Student: The target is an ACT domain-containing protein from Gudongella, with this sequence: MTKTLHAMVKNGPESLMRITGLMKRRGCEVKSLRLELDEDSSMSTLVITLGANDDEMDNIIMQMRRFQDVFQLIEKYN

The starting binder is an antibody Fv: VH: EVQLVESGGGLVQPGGSLRLSCAASGFTLSDYDIHWVRQAPGKGLEWVGALAVNDNTLYNSNLKSRFTISRDTSKNTVYLQMNSLRAEDTAVYYCARGLSELSFNIIAYWGQGTLVTVSS VL: DIQMTQSPSSLSASVGDRVTITCRASESIEFYFSWYQQKPGKAPKLLIYNDKKLASGVPSRFSGSGSGTDFTLTISSLQPEDFATYYCKQVSPTSITFGQGTKVEIK

The two are predicted to dock like this:
């Protein structure tokens, strides 16, 4: 299945490393990824589109939601 | 089986403080996002804030400086600390749980609410 | 924040009527959208989530539709237990916002 996820993240580059490391370890397909830093804060906007089977997708979302630097992880409709 | 019970409401003077409690049973509190939603008498629903599974808190931007959400996992309880209370904070305050461990966004299980009255 | 405006603010209807409630957002909703039902003196009840999925135990006479800025809740044949206030809700990365409510009354 394919899902597009949106999150606010702290320490954008470090958070990106953690998230993409998770994707690599799980064998998840990263179809697109955008990280945009907010010049006025330490927060970044992450938009990532993933391909995985249903069970793996749920596990990935649950793990991402537990990262301390990941805020407001929600699925975006396309 | 899923239950949320709010307590700690009552009459408080303007400028005062109050801490509401939300006791959870039938589920492990730390596995779900917990929301606070309020409703002024005769008015609509207003989201107050949430405590996410990673312990991050999110607040309605109009309220965040005066309200703080926290939890005590040993008591399976979430708190809403309200400071510098104003008359417009008079409302029934609900705590609520998300539908599933995966969804922050779907508020599904609600407590009965506790009334906070801010009046001289 | 995204403003949610419901129409009408109230309506009167008879049992068996088809009732349509709309919710308009100040900007396109690209994330979660849901509908809630609230009866007097009770906590709200989740009715529809992800814009059209029925919550557990919700009768099939309820349906949700719409996208972008315009969303609709339809009750195909109003029943006595459906007289209540209905709220839309949106979730975005920056806010959770309810509409102001639509009260459905017995005519």
């Amino acid at each position: 299945m394919t899902k597009t996820l949106h999150a606010m993240v702290k320490n954008g580059p470090e958070s990106l490393m953690r998230i993409t490391g998770l994707m690599k370890r799980r064998g998840c397909e990263v179809k697109s990824l955008r990280l945009e830093l907010d010049e006025d804060s330490s927060m970044s906007t992450l938009v990532i589109t993933l391909g995985a089977n249903d069970d793996e997708m749920d596990n990935i979302i649950m793990q991402m939601r537990r990262f301390q630097d990941v805020f407001q992880l929600i699925e975006k409709y396309n | 089986e899923v239950q949320l019970v709010e307590s700690g409401g009552g009459l408080v003077q303007p400028g005062g403080s109050l801490r509401l409690s939300c006791a959870a049973s039938g589920f492990t509190l730390s596995d779900y996002d917990i929301h606070w939603v309020r409703q002024a008498p005769g008015k609509g629903l207003e989201w107050v804030g949430a405590l996410a599974v990673n312990d991050n808190t999110l607040y309605n931007s109009n309220l965040k400086s005066r309200f703080t959400i926290s939890r005590d996992t040993s008591k399976n309880t979430v708190y809403l600390q309200m400071n510098s209370l104003r008359a417009e904070d008079t409302a029934v305050y609900y705590c609520a749980r998300g539908l599933s461990e995966l969804s922050f966004n779907i508020i599904a299980y609600w407590g009965q609410g506790t009334l906070v009255t801010v009046s001289s | 924040d995204i403003q949610m405006t419901q129409s009408p603010s109230s309506l009167s209807a008879s049992v068996g009527d088809r009732v349509t409630i709309t919710c308009r957002a100040s900007e396109s909703i690209e994330f979660y959208f849901s509908w809630y039902q609230q009866k007097p003196g009770k906590a709200p009840k989740l009715l529809i989530y992800n814009d059209k999925k029925l919550a557990s135990g919700v009768p099939s006479r309820f349906s949700g539709s719409g996208s972008g800025t315009d969303f609709t809740l339809t009750i195909s044949s109003l029943q006595p237990e459906d007289f209540a206030t209905y709220y839309c809700k949106q979730v975005s990365p920056t806010s959770i916002t309810f509409g102001q409510g639509t009260k459905v009354e017995i005519k």

Tutor: All the structures and binding changes we discuss are computational predictions, not experimental observations.

Student: Numbering sequentially along the heavy chain (HC) and light chain (LC), the first round takes HC Leu102 to Ile. What does the leucine touch?

Tutor: It sits in CDR-H3 and rests against Asp58, Ile61 and Met62 on a target helix. With isoleucine, computed binding is about the same. The new side chain keeps Asp58 and Met62 but loses Ile61, and LC Pro93 slips off the target's His6. A similarly sized hydrophobic residue seems to serve equally well. Leucine stays.

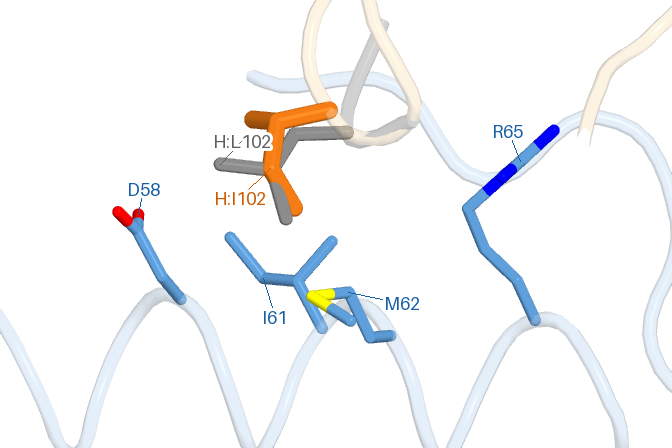
HC Leu102 to Ile beside the target's Asp58, Ile61, Met62 and Arg65, with the old side chain gray, the new one orange and target residues blue. Throughout, dashed lines are the polar contacts of just the one model drawn; the description keeps to bonds found in a majority of the models.

Student: What about LC Pro93 to Ala?

Tutor: This CDR-L3 proline lies against the target's His6 and Ile74, and its backbone hydrogen-bonds to Gln72. Predicted affinity hardly moves. Alanine gives up those contacts and touches the target's Met8 instead, which may compensate. We keep proline.

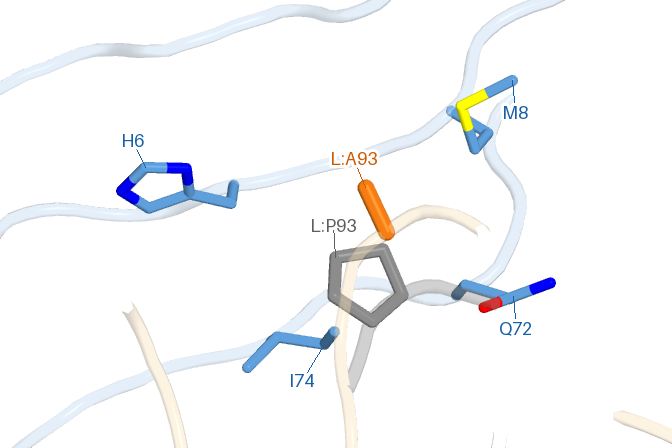
LC Pro93 to Ala, with the target's His6, Met8, Gln72 and Ile74.

Student: And HC Asn56 to Arg?

Tutor: The asparagine, in CDR-H2, hydrogen-bonds to the backbone of the target's Gln68 and leans on Phe71. The substitution is favored by the calculation, so Arg56 enters the working design. Arginine preserves both interactions, but it brings positive charge near the target's Lys10, and LC Pro93 loses touch with Ile74. The contacts don't explain the gain.

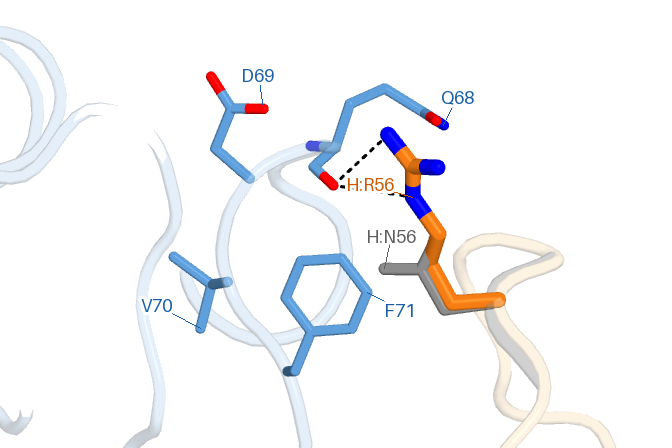
HC Asn56 to Arg, with the target's Gln68, Asp69, Val70 and Phe71.

Student: What happens with HC Ser30 to Gly?

Tutor: That serine in CDR-H1 only grazes the target's Arg66. Computed binding goes down. Glycine is just as peripheral, and LC Glu30 even gains a contact with the target's Lys76, so the cause may lie within the antibody: glycine could make the loop too flexible. Serine is retained.

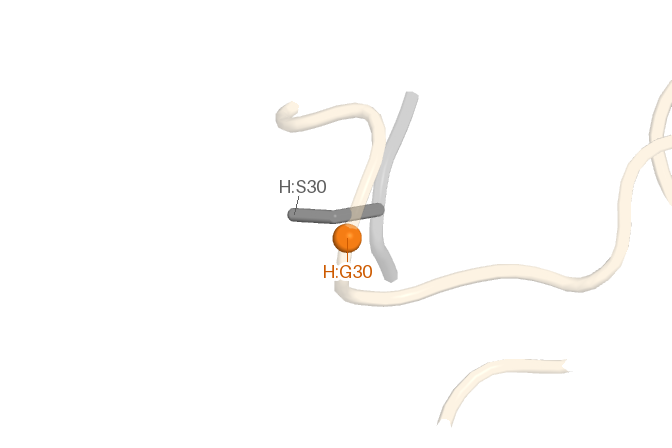
HC Ser30 to Gly, with no target residue near enough to be drawn.

Student: Next is HC Leu102 to Thr.

Tutor: Leucine is still covering Asp58, Ile61 and Met62 on the target helix. The threonine variant is predicted to bind more weakly. It reaches Asp58 and Ile61 but not Met62. Elsewhere, HC Phe104 gains contacts with the target's Arg65 and Leu73, while LC Phe31 and LC Tyr32 let go of Tyr77. Since isoleucine is tolerated, I infer that this patch prefers a larger, nonpolar side chain to a small one with a hydroxyl. We stay with leucine.

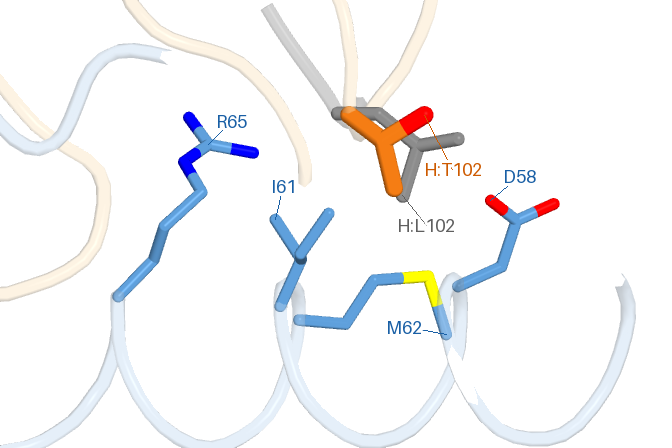
HC Leu102 to Thr, with the target's Asp58, Ile61, Met62 and Arg65.

Student: How does LC Tyr32 to Asp fare?

Tutor: The tyrosine, in CDR-L1, lies against the target's Glu75 and Tyr77. The modelled interface improves, and Asp32 joins the working design. The aspartate itself merely brushes Ile74, but the antibody settles into a different pose. HC Arg56 moves away from the target's Lys10 and against Gln68, HC Leu58 trades Gln72 for Phe71, and the backbone of HC Ser103 hydrogen-bonds to Arg65, though HC Asn105 leaves Ile74. Removing the bulky ring probably allows a better overall fit.

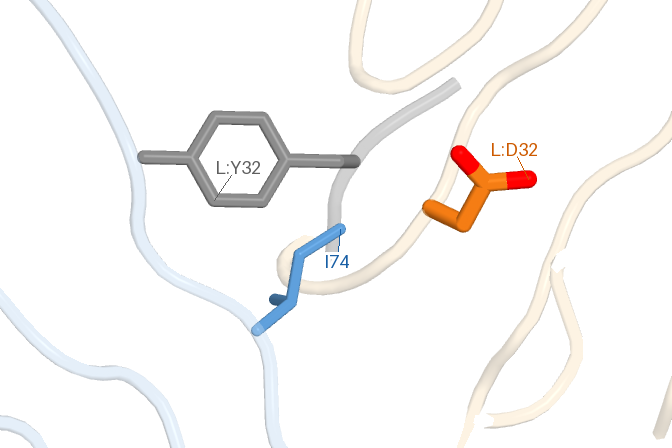
LC Tyr32 to Asp near the target's Ile74, with the old binder laid onto the new pose.

Student: What of LC Pro93 to Leu?

Tutor: In the current pose, proline contacts the target's Met8 and Asp38. Predicted affinity is lower with leucine. It touches the same residues, while HC Arg56 loses its packing against the target's Gln68. Alanine was tolerated in the earlier pose, so excess bulk is a likelier problem than the loss of proline's rigidity. Proline remains.

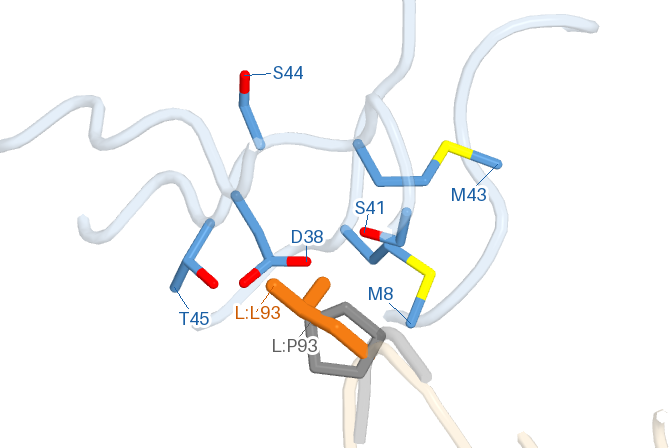
LC Pro93 to Leu, with the target's Met8, Asp38, Ser41, Met43, Ser44 and Thr45.

Student: Then comes LC Phe31 to Lys. Where is that ring?

Tutor: It extends from CDR-L1 across the target's strands, touching His6, Ala7, Met8, Thr45 and Gln72, and its backbone hydrogen-bonds to Lys76. Computed binding goes down sharply. The variant has no reliable placement on the target, so I can't describe new contacts. A flexible, charged chain is presumably a poor replacement for a flat hydrophobic ring on this surface. Phenylalanine stays.

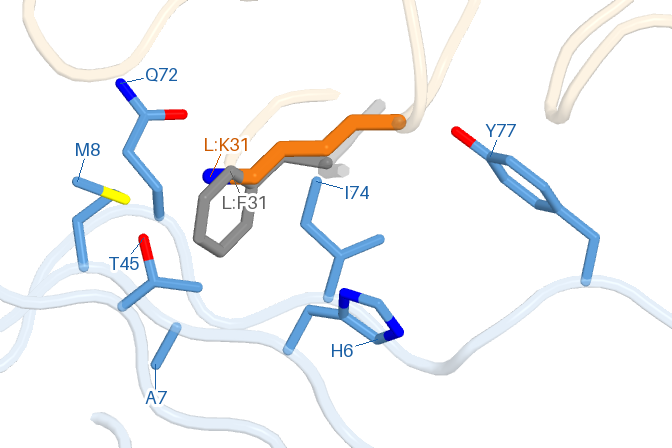
LC Phe31 to Lys, with the target's His6, Ala7, Met8, Thr45, Gln72, Ile74 and Tyr77.

Student: And the opposite charge, LC Phe31 to Asp?

Tutor: It replaces the same ring, spread over the target's His6, Ala7, Met8, Thr45 and Gln72. This is strongly disfavored by the calculation, and again the binding arrangement is too uncertain to interpret. With both charges doing badly, the likely problem is losing the ring and putting charge where it packed. The working design is unchanged.

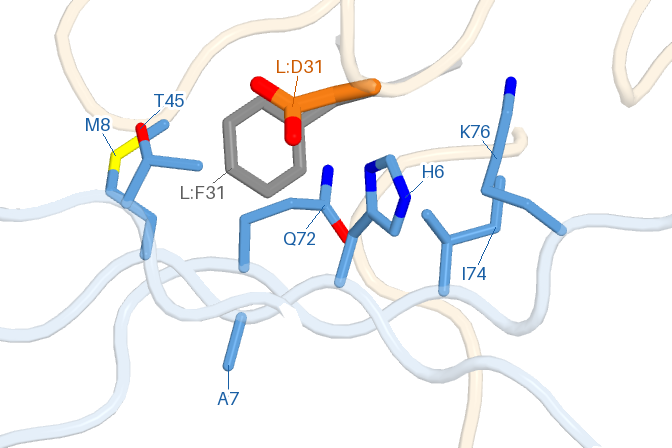
LC Phe31 to Asp laid onto the earlier design's pose, with the target's His6, Ala7, Met8, Thr45, Gln72, Ile74 and Lys76.

Student: What does HC Ser30 to Asn do?

Tutor: Serine has only its glancing contact with the target's Arg66. Predicted affinity is essentially level. Asparagine stays equally marginal, although HC Glu101 loses the target's Met62 and HC Ser103 loses its hydrogen bond to Arg65. That fits the idea that glycine's cost came from flexibility, since either small polar residue will do. We keep serine.

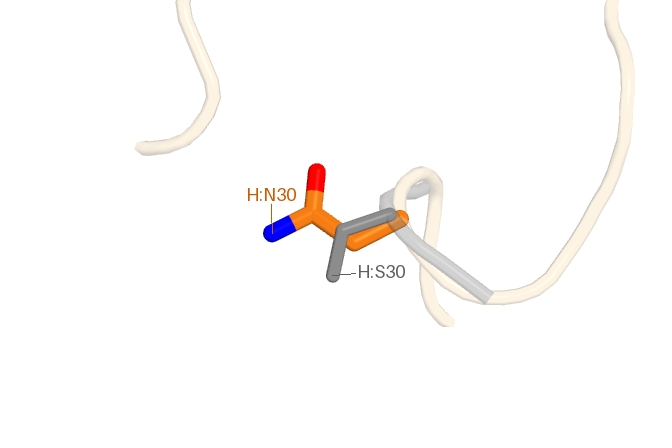
HC Ser30 to Asn, with no target residue within drawing range.

Student: How about HC Arg56 to Gln?

Tutor: Arginine now hydrogen-bonds to the backbone of the target's Gln68 and lies against both Gln68 and Phe71. The calculation has no clear preference. Glutamine also hydrogen-bonds to Gln68 and touches Phe71, and HC Asn105 picks up the target's Gln72. Positive charge therefore seems unnecessary here, but with no gain, arginine stays.

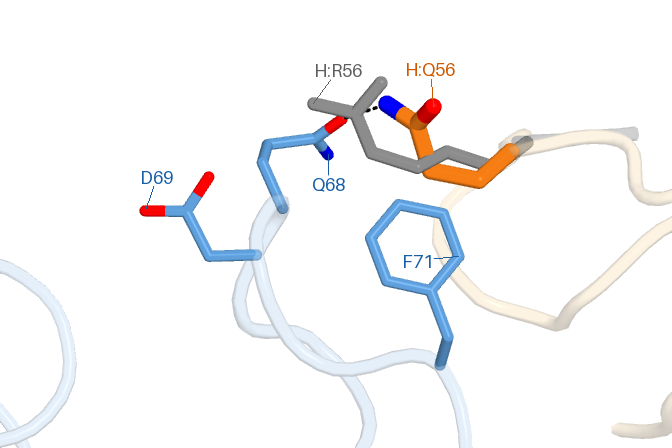
HC Arg56 to Gln, with the target's Gln68, Asp69 and Phe71.

Student: The next round takes HC Phe104 to Asn.

Tutor: This CDR-H3 ring nestles between Arg65 on the target's helix and Phe71, Gln72 and Leu73 on its strand. The modelled interface deteriorates. Asparagine scarcely reaches Arg65, and HC Ser103 loses its hydrogen bond there. HC Glu101 gains a salt bridge to that arginine, but it apparently cannot make up for the space the ring leaves empty. Phenylalanine is kept.

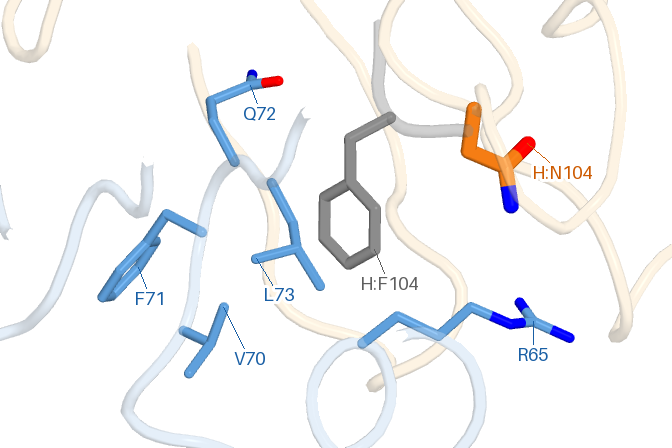
HC Phe104 to Asn, with the target's Arg65, Val70, Phe71, Gln72 and Leu73.

Student: What about HC Arg56 to Asn, the starting residue?

Tutor: Arginine still has its backbone hydrogen bond and packing at the target's Gln68, plus its contact with Phe71. The asparagine version is predicted to bind more tightly and becomes the working design. It keeps Phe71 and hydrogen-bonds to the backbone of both Gln68 and Val70, although HC Ser103 loses its bond to Arg65.

Student: Why would the preference reverse?

Tutor: The pose has changed since LC Asp32 arrived. The short amide now seems well placed to reach Val70, a bond it lacked at the start and that neither arginine nor glutamine makes. A substitution's value can depend on the rest of the design.

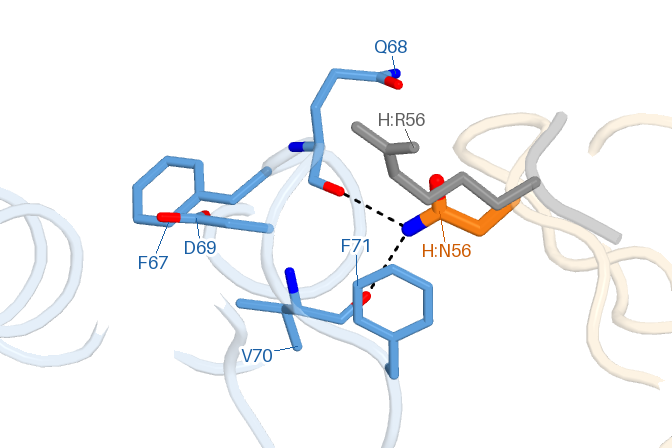
HC Arg56 to Asn, with the target's Phe67, Gln68, Asp69, Val70 and Phe71.

Student: And HC Glu101 to Pro?

Tutor: This CDR-H3 glutamate rests on the target's Met62, with its backbone hydrogen-bonded to Arg65. Predicted affinity is lower. Proline keeps both interactions, but the pose shifts. HC Asn56 loses its bond to the target's Val70, HC Asp31 loses its bond to Arg65, and HC Leu58 slides from Phe71 to Gln72. Gains such as a salt bridge from HC Asp33 to Arg65 evidently fall short. Proline's constrained backbone may disturb how the loops sit, so glutamate stays.

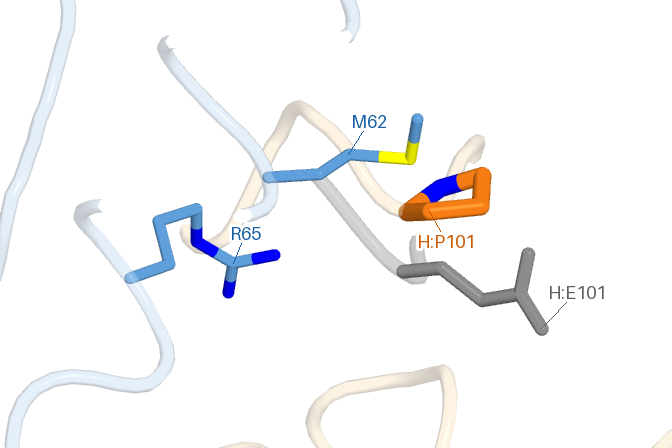
HC Glu101 to Pro, with the target's Met62 and Arg65.

Student: What does LC Phe31 to Lys do now that HC Asn56 is back?

Tutor: The ring here covers the target's His6, Ala7, Met8, Thr45, Gln72 and Ile74, with the backbone bond to Lys76. The variant is predicted to bind far more weakly. Lysine only skims Lys76, abandoning the strand surface. HC Asn56 also loses the target's Val70, and HC Asp31 and HC Phe104 lose contacts with Arg65, though HC Asp33 gains a salt bridge there and HC Asn105 reaches Ile74. The ring appears to anchor the wider interface, and it stays.

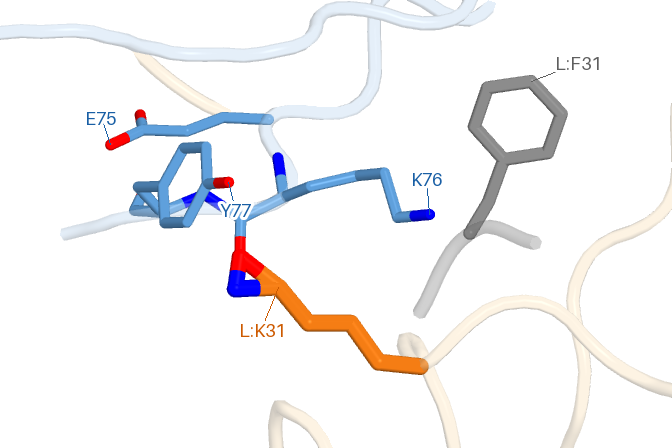
LC Phe31 to Lys near the target's Glu75, Lys76 and Tyr77, with the old binder laid onto the new pose.

Student: Which design is best overall?

Tutor: The working design from the round that restores HC Asn56: VH: EVQLVESGGGLVQPGGSLRLSCAASGFTLSDYDIHWVRQAPGKGLEWVGALAVNDNTLYNSNLKSRFTISRDTSKNTVYLQMNSLRAEDTAVYYCARGLSELSFNIIAYWGQGTLVTVSS VL: DIQMTQSPSSLSASVGDRVTITCRASESIEFDFSWYQQKPGKAPKLLIYNDKKLASGVPSRFSGSGSGTDFTLTISSLQPEDFATYYCKQVSPTSITFGQGTKVEIK

Its only difference from the start is LC Tyr32 to Asp. Its predicted affinity is much higher, though the modelled interface carries only moderate confidence.

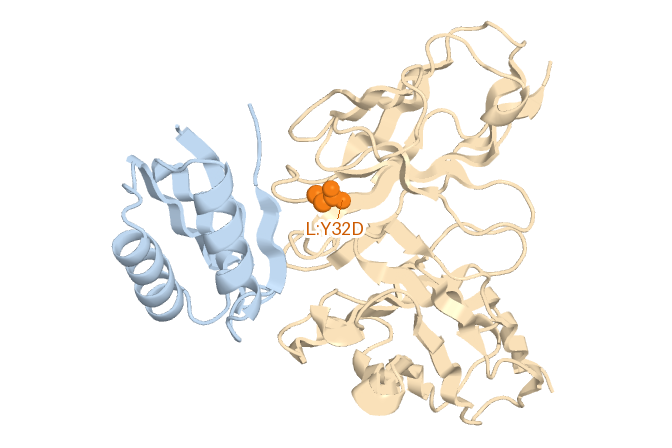
The whole final complex, with the target pale blue, the binder pale orange and the side chain that differs from the start as orange spheres.

Student: So what does this target want from a binder?

Tutor: The predictions favor aromatic rings at LC Phe31, over the target's strands around His6, Met8 and Ile74, and at HC Phe104, between its Arg65 and Leu73. They favor leucine or isoleucine at HC position 102, against the helix at Met62. The exposed backbone of the target's Gln68 and Val70 suits a short amide at HC Asn56 in the final pose. HC Asn54 also bonds to that stretch of backbone, though it is never varied. At LC position 32, aspartate is preferred to tyrosine, probably because it leaves room for that pose.

The calculations disfavor either charge at LC position 31, small polar residues at HC positions 102 and 104, leucine at LC position 93, glycine at HC position 30 and proline at HC position 101.